The starting design is a minibinder of 87 residues that rests mainly with its fourth and fifth helices and its C-terminal tail against the target, an acetyltransferase (GNAT) family protein from Solirubrobacter.

Target sequence: MKDLALRALTGADADALTALARACDETYLEWTPKGWAVPDAPPGWANKYLRPEAWIEGAFEPSGRLVATVAFRPSDVAADVAHVGLVFTHPSRWREGIAGALLSRAEAEMVVRGFVSEILWTPDGAPAEAFYRARGWARDGRTEWHPWVGLQMVGYARDLP

Starting design: GRIEYLIEKAEGVDTDALEDLLENVDKYTPEEVRDIFIDIIEESGVVSEEFLDFLRKNVPTEGDPEAALELAIFFLLEYQGIDPLDR

A model of the two together, with the target as the first chain:
């Protein structure tokens, strides 16, 4: 974290964001079902987190490489529930606490904006499930098939302070 | 159902044409569904040529035509910044 510059992302960062997401998706091959392949993301795949009501922050190395993101937007479930997404950390920067630090910053902003809880989707069986549980998230019973990612998704929820 | 819900979330496209495609989806191959879908959204003028080319490459041309339609609409909502999973 000490060597990283944090800033909001905009549409100008779309290529960097796609590159980060793909680097993370390539690690999915270690735990996904046999035959799963890294999908081609559609143009605009991150647009819901780049709209005016959303919040997205990225961590940049001195070289200018984007190595982590966290985002949220208002959920469609309820006006006071935030939907978290784009929780990415480049594999070369794992186990430095970067994701946790960015998520804490996002949660502080969620509280400022008046959200009372947060939800997200993560692939069933992903290593990220352990990360969320360690931070006080719990499965909320939602499940859904993601047709272009090609993975079963499970929902997680957490109350904000 | 789910596909009808997704069609209603789409912005700036001919939703009556999409609902008609859904109503008749079993009459078409997945390739025909993809191509009809592309014609409908291309006529709307709200998507880029890059997105249309993405659909041509990524919507399956074999299998269940209803699944092809669902996937195509999923891609459209992602392009528009609308979360297709959030309902």
């Amino acid at each position: 974290m000490k060597d990283l510059a944090l800033r909001a992302l905009t549409g100008a960062d779309a290529d960097a964001l796609t590159a980060l997401a793909r680097a993370c998706d390539e690690t999915y091959l270690e735990w996904t079902p046999k035959g799963w392949a890294v999908p081609d993301a559609p143009p605009g795949w991150a647009n819901k987190y780049l709209r005016p009501e959303a919040w997205i922050e990225g961590a940049f190395e001195p070289s200018g490489r984007l190595v982590a993101t966290v985002a949220f937007r208002p959920s469609d479930v309820a006006a006071d529930v935030a939907h978290v997404g784009l929780v990415f950390t480049h594999p070369s920067r794992w186990r430095e606490g970067i994701a946790g630090a960015l998520l804490s910053r996002a949660e502080a902003e969620m509280v400022v904006r008046g959200f009372v809880s947060e939800i997200l989707w993560t692939p069933d069986g992903a290593p990220a499930e352990a990360f969320y549980r360690a931070r006080g998230w719990a499965r909320d019973g939602r499940t859904e098939w993601h047709p272009w990612v090609g993975l079963q998704m499970v929902g997680y929820a957490r109350d904000l302070p | 159902g789910r596909i009808e819900y997704l069609i209603e979330k789409a912005e700036g496209v001919d939703t009556d044409a999409l609902e008609d495609l859904l109503e008749n989806v079993d009459k078409y191959t997945p390739e025909e569904v993809r191509d009809i879908f592309i014609d409908i959204i291309e006529e709307s003028g709200v998507v880029s040529e890059e997105f249309l080319d993405f659909l041509r490459k990524n919507v399956p041309t074999e299998g269940d035509p209803e699944a092809a339609l669902e996937l195509a609409i999923f891609f459209l909502l992602e392009y528009q910044g609308i979360d297709p999973l959030d309902r």

The binder's fourth helix lies along the target loop from Asp40 to Pro43, and its fifth covers the target's His146, Pro147 and Trp148. Charged residues in the tail and first helix pair with the target's Arg73, Asp76 and Glu144. Every structure and outcome here is computed, with nothing measured in a laboratory. Each step alters the running best, initially this design, and all swaps are in the binder.

The first step pairs Arg2Lys with Asp83Tyr. Arg2, in the first helix, forms a salt bridge with the target's Glu144, while Asp83, in the tail, bridges to Arg73 and lies against Lys48. The variant ranks worse. Neither new residue holds a steady contact, so the lost charge pairs are a likely cause: lysine has less reach than arginine, and tyrosine has no negative charge.

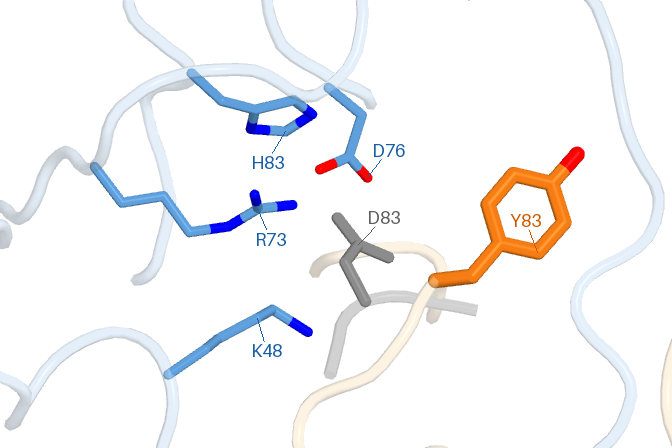
Asp83Tyr near the target's Lys48 and Arg73, with the old side chain gray, the new one orange and target residues blue. In every panel, a dashed line is a polar contact in that particular model; the description keeps to bonds found in a majority of the models.

Next come Glu50Gln and Tyr79Phe. Both old residues rest on the target's Pro43, and Tyr79 also has a backbone hydrogen bond with Asn47. The pair is expected to reduce affinity. All these contacts survive the removal of a charge and a hydroxyl, so they leave the decline unexplained.

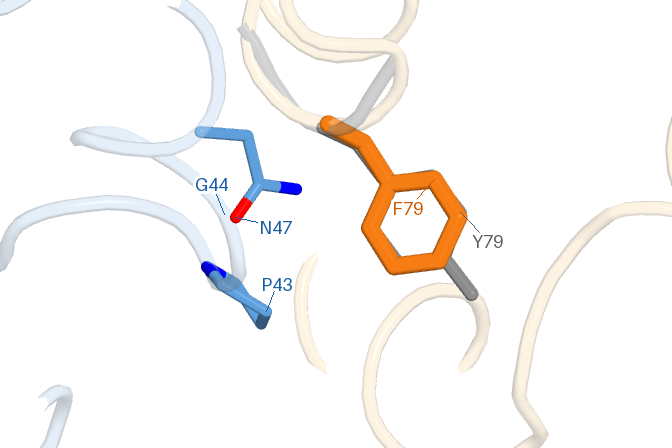
Tyr79Phe beside the target's Pro43, Gly44 and Asn47.

Glu50Ala, Phe54Trp, Glu78Met and Asp83Tyr follow together. Besides the contacts of Glu50 and Asp83, these involve Phe54, which covers the target's Asp40 to Pro43, and Glu78, which touches Pro42, bridges to Lys48 and hydrogen-bonds to Trp148. The design comes out behind in the prediction. Its pose shifts, and Ala50 only grazes Pro43. Trp54 adds a hydrogen bond to the Ala41 backbone and Met78 reaches Trp45, but these may not repay the lost salt bridges to Lys48 and Arg73.

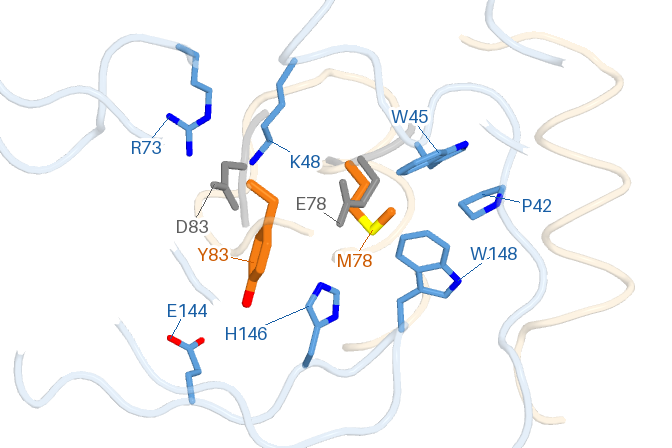
Glu78Met and Asp83Tyr among the target's Trp45, Lys48, Arg73 and Trp148.

The next swaps are Asn58His and Ile73Leu. Asn58, in the fourth helix, just brushes the target's Asp40, and the binder's Ile73 has no lasting target contact. By the model, this variant is more likely to bind, and it becomes the running best. His58 lies against Asp40 and hydrogen-bonds to it, plausibly because its ring reaches further. Leu73 stays out of contact, though it could contribute through the binder's own fold.

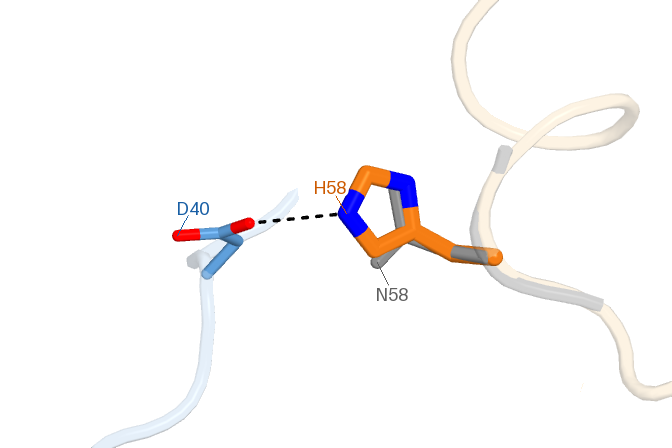
Asn58His next to the target's Asp40.

Phe54Ile is then combined with Asp86Asn. Phe54 now spans the target's Ala41 to Pro43, while Asp86 bridges to Arg73 but sits near the like-charged Asp76. The result ranks worse. Asn86 hydrogen-bonds to Asp76 yet gives up the salt bridge. Ile54 reaches only Pro43, and the binder's His58 loses Asp40. A short branched side chain probably covers this proline-rich loop less well than a flat ring.

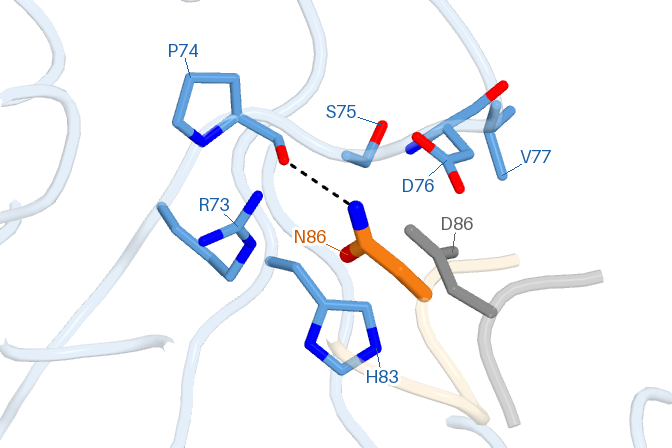
Asp86Asn near the target's Arg73, Pro74, Ser75 and Asp76.

Another step brings Phe54Tyr and Phe75Leu. Phe54 lies on the same loop, and Phe75, in the fifth helix, touches the target's Pro42 and Trp148. These swaps are expected to enhance affinity, and both join the running best. Tyr54 extends to Asp40 and hydrogen-bonds to its backbone, while the smaller Leu75 keeps both nonpolar partners. The new bond or an easier fit could be responsible; this step cannot separate them.

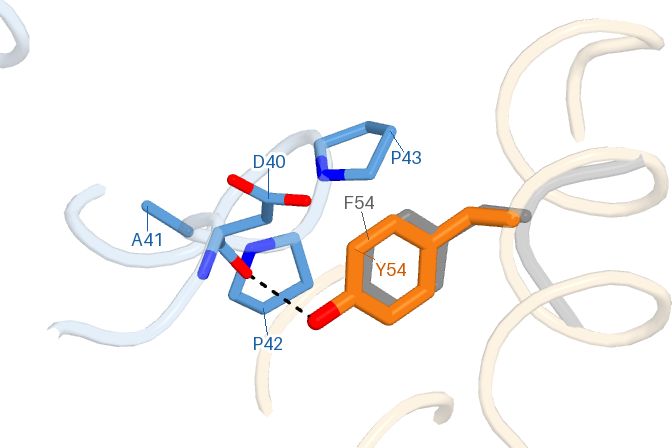
Phe54Tyr along the target's Asp40 to Pro43.

Glu11Lys and Asp16Glu alter a loop and the second helix, where neither residue steadily touches the target. The ranking is essentially unchanged, so the running best stays. The new residues also remain off the interface, which may be why even a charge reversal matters little.

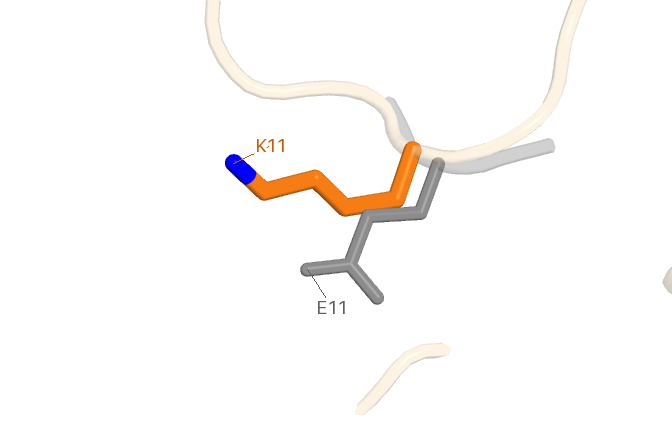
Glu11Lys, with no target residue close enough to be drawn.

Leu22Lys arrives with Tyr54Phe. Leu22, in the second helix, is off the interface, and Tyr54 covers the target loop with its bond to Asp40. The variant comes out level in the prediction and is not kept. Lys22 finds no partner. Phe54 loses Asp40 but gains Trp148, which the binder's Phe74 and Glu78 release. The tyrosine hydroxyl therefore looks dispensable.

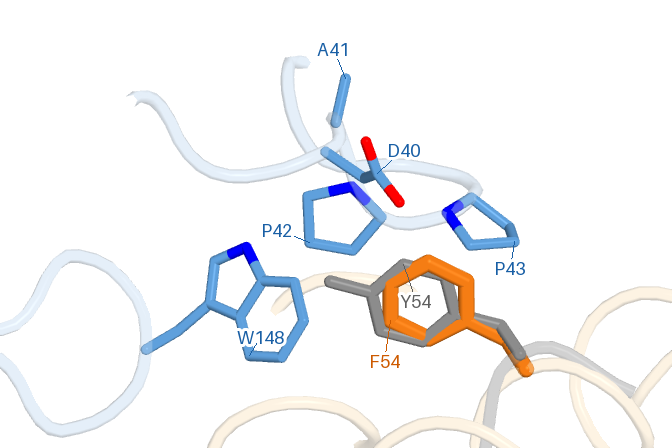
Tyr54Phe beside the target's Asp40 to Pro43 and Trp148.

Now Tyr54Met is paired with Leu85Ile, replacing the ring on the target's proline-rich loop and a tail leucine that rests on Trp121 and Glu144. By the model, the design is far less likely to bind. It has no reliable placement, so new contacts cannot be read. Losing the ring, branching next to the tail's backbone, or both may be to blame.

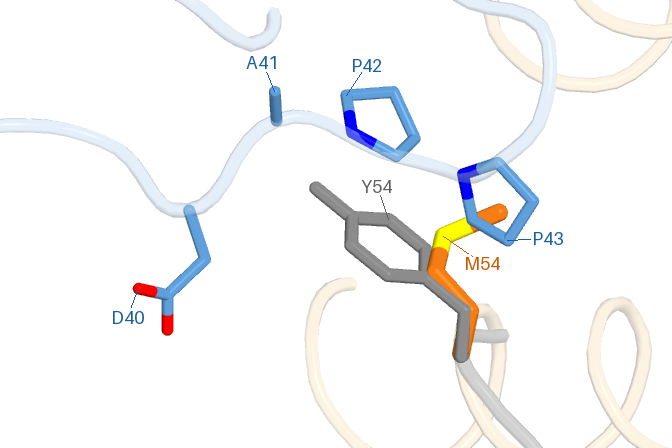
Tyr54Met with the target's Asp40 to Pro43.

Val46Ile accompanies Tyr54Phe in the following step. Val46 is a loop residue without a stable target contact, and Tyr54 holds the target's Asp40 to Pro43. Predicted affinity hardly moves, and the running best stands. Ile46 stays clear of the target, while Phe54 covers the loop and Trp148 without the hydrogen bond. The ring again seems to matter more than its hydroxyl.

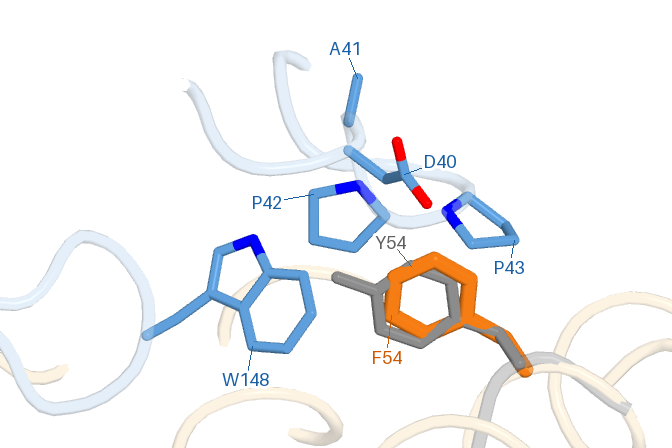
Tyr54Phe against the target's Asp40 to Pro43 and Trp148.

Leu71Met, Phe74Ser, Gly81Val and Asp86Glu are made at once. Leu71 and Phe74 cover the target's Pro147 and Trp148, with Phe74 also on His146. Gly81 skims Asn47, Lys48 and Arg51, and Asp86 bridges to Arg73. This combination ranks far worse, and the model cannot place it with confidence. Serine removes much nonpolar surface, and valine may strain a loop that suits glycine, but no single swap is isolated.

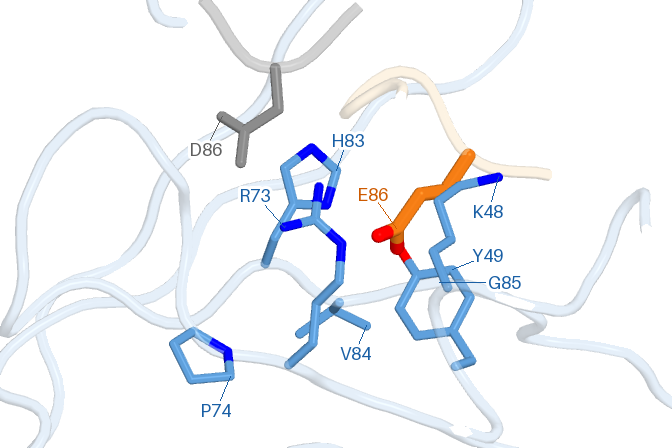
Asp86Glu near the target's Lys48, Tyr49, Arg73 and His83, with the variant laid onto the earlier design's pose.

The next set is Arg2Leu, Phe51Leu, Tyr54Phe and Phe74Ile. Arg2 pairs with the target's Glu144, Phe51 lightly touches Pro43, Tyr54 lines the same loop, and Phe74 spans His146 to Trp148. The set is expected to reduce affinity. Leu51 and Phe54 sit much as their predecessors do, but Leu2 loses Glu144, Ile74 keeps only Pro147, and the binder's Leu71 slips off Trp148. The missing charge and thinner coverage are plausible causes.

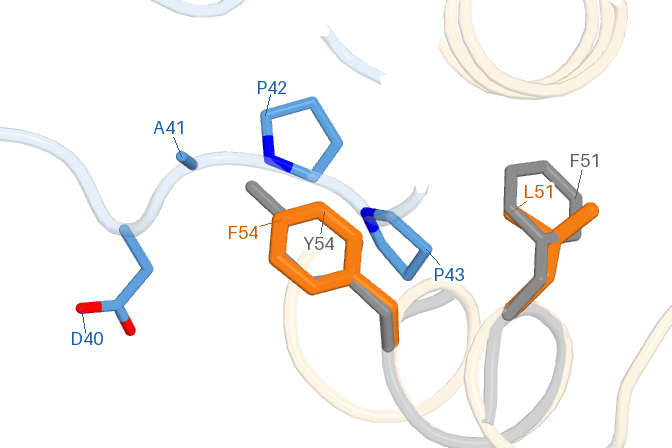
Tyr54Phe and Phe51Leu by the target's Asp40 to Pro43.

Tyr54Ile, Leu75Met, Tyr79Ile and Asp86Pro come next. Tyr54 and Tyr79 flank the target's Pro43, Leu75 touches Pro42 and Trp148, and Asp86 contacts Arg73, Ser75, Asp76 and His83. The variant falls far behind in the prediction. Ile79 keeps the old contacts, but Ile54 again reaches only Pro43, Met75 loses Trp148, and Pro86 trades its partners for Glu144. These losses probably add up.

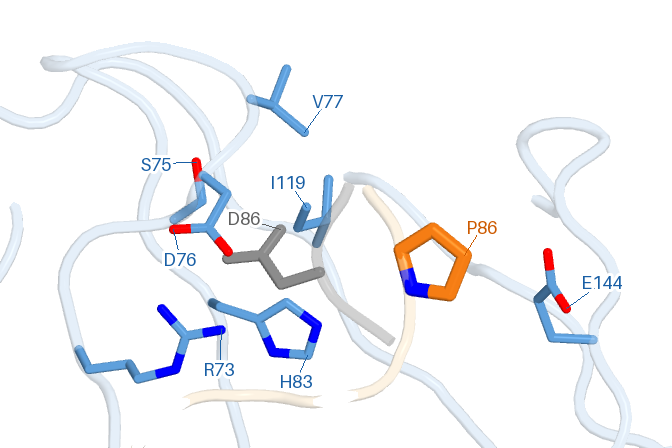
Asp86Pro among the target's Arg73, Asp76, His83 and Glu144.

Tyr54Phe is then tried with Leu71Met, at residues that rest on the target's Asp40 to Pro43 and on Pro147 and Trp148, respectively. The model finds this design less likely to bind. Met71 keeps both partners and Phe54 shifts toward Trp148, so the contacts offer little explanation. Since Tyr54Phe is neutral alongside swaps off the interface, suspicion falls on methionine, whose flexible chain may fit less snugly.

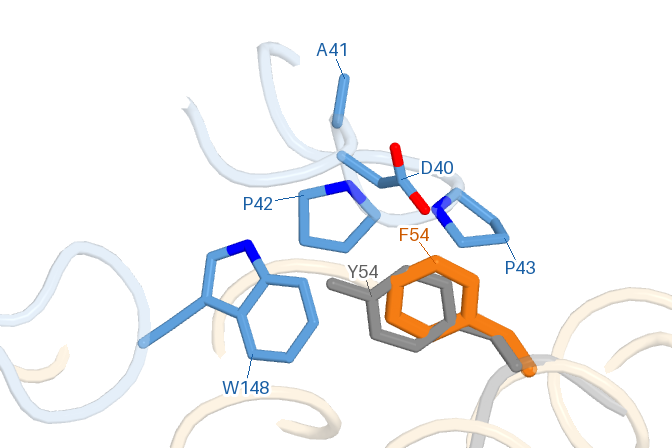
Tyr54Phe near the target's Ala41, Pro42, Pro43 and Trp148.

Phe74Tyr and Leu75Gln change neighbors in the fifth helix. Both old residues touch the target's Trp148, with Phe74 also on His146 and Pro147, and Leu75 on Pro42. The pair ranks worse. Tyr74 keeps its packing and adds a hydrogen bond to His146, but Gln75 loses Pro42 and the binder's Tyr79 leaves Pro43. A polar amide probably suits this nonpolar patch poorly.

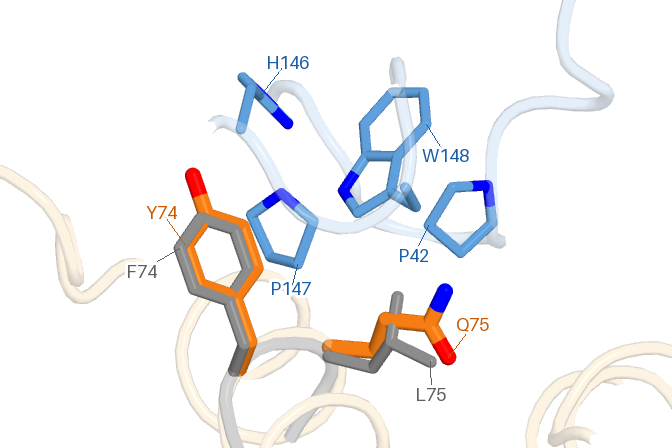
Phe74Tyr and Leu75Gln facing the target's Pro42, His146, Pro147 and Trp148.

A further step combines Asp16Glu, Tyr54Phe, Leu76Phe and Leu85Met. The binder's Asp16 and Leu76 have no steady target partners, Tyr54 lies along Asp40 to Pro43, and Leu85 rests on Trp121 and Glu144. The design comes out ahead in the prediction and becomes the running best. Met85 keeps those partners, reaches Met153 and makes a backbone hydrogen bond with Trp121. Phe54 picks up Trp148, and the binder's Arg2 bonds to the Trp145 backbone. Methionine's longer reach is a plausible source of the gain, though Phe76, out of contact like Glu16, could help indirectly.

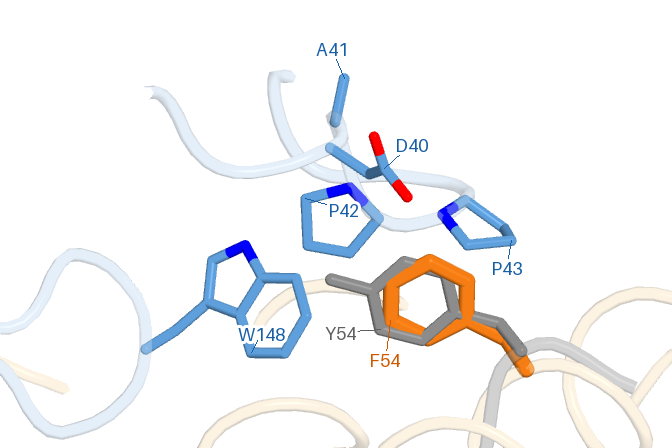
Tyr54Phe alongside the target's Pro42, Pro43 and Trp148.

This is the best design overall, and it ranks far better than the start, with a confidently predicted interface. It carries Asp16Glu, Asn58His, Ile73Leu, Phe75Leu, Leu76Phe and Leu85Met, with position 54 back at phenylalanine. Its His58 now rests on the target's Trp148 instead of Asp40.

Final design: GRIEYLIEKAEGVDTEALEDLLENVDKYTPEEVRDIFIDIIEESGVVSEEFLDFLRKHVPTEGDPEAALELALFLFLEYQGIDPMDR

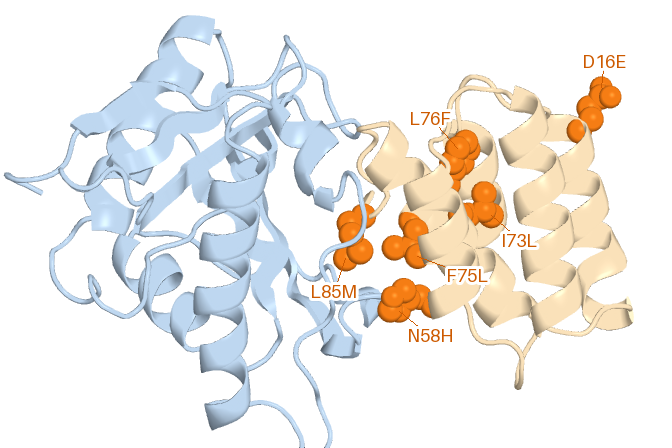
The whole final complex, with the target pale blue, the binder pale orange and side chains that differ from the start as orange spheres.

The predictions favor a binder that covers the target's Pro42, Pro43, Pro147 and Trp148 with nonpolar side chains. That means phenylalanine or tyrosine at binder position 54, phenylalanine at 74 and leucines at 71 and 75, with His58, Glu50 and Tyr79 at the margins. In the tail, they favor a long, unbranched methionine at 85, reaching the target's Trp121 and Met153. Around these patches they favor matched charges: the binder's Arg2 with Glu144, Glu78 with Lys48 and Asp83 with Arg73. Asp86 also appears worth keeping, although its salt bridge is absent from the final model.

The changes to avoid, by the same predictions, are nonaromatic residues at 54 or 74, glutamine at 75, methionine at 71 and swaps that break those charge pairs. Each appears only in combination with other swaps, so these preferences remain inferences. On this target, an added hydrogen bond does not seem to make up for lost packing or a lost salt bridge.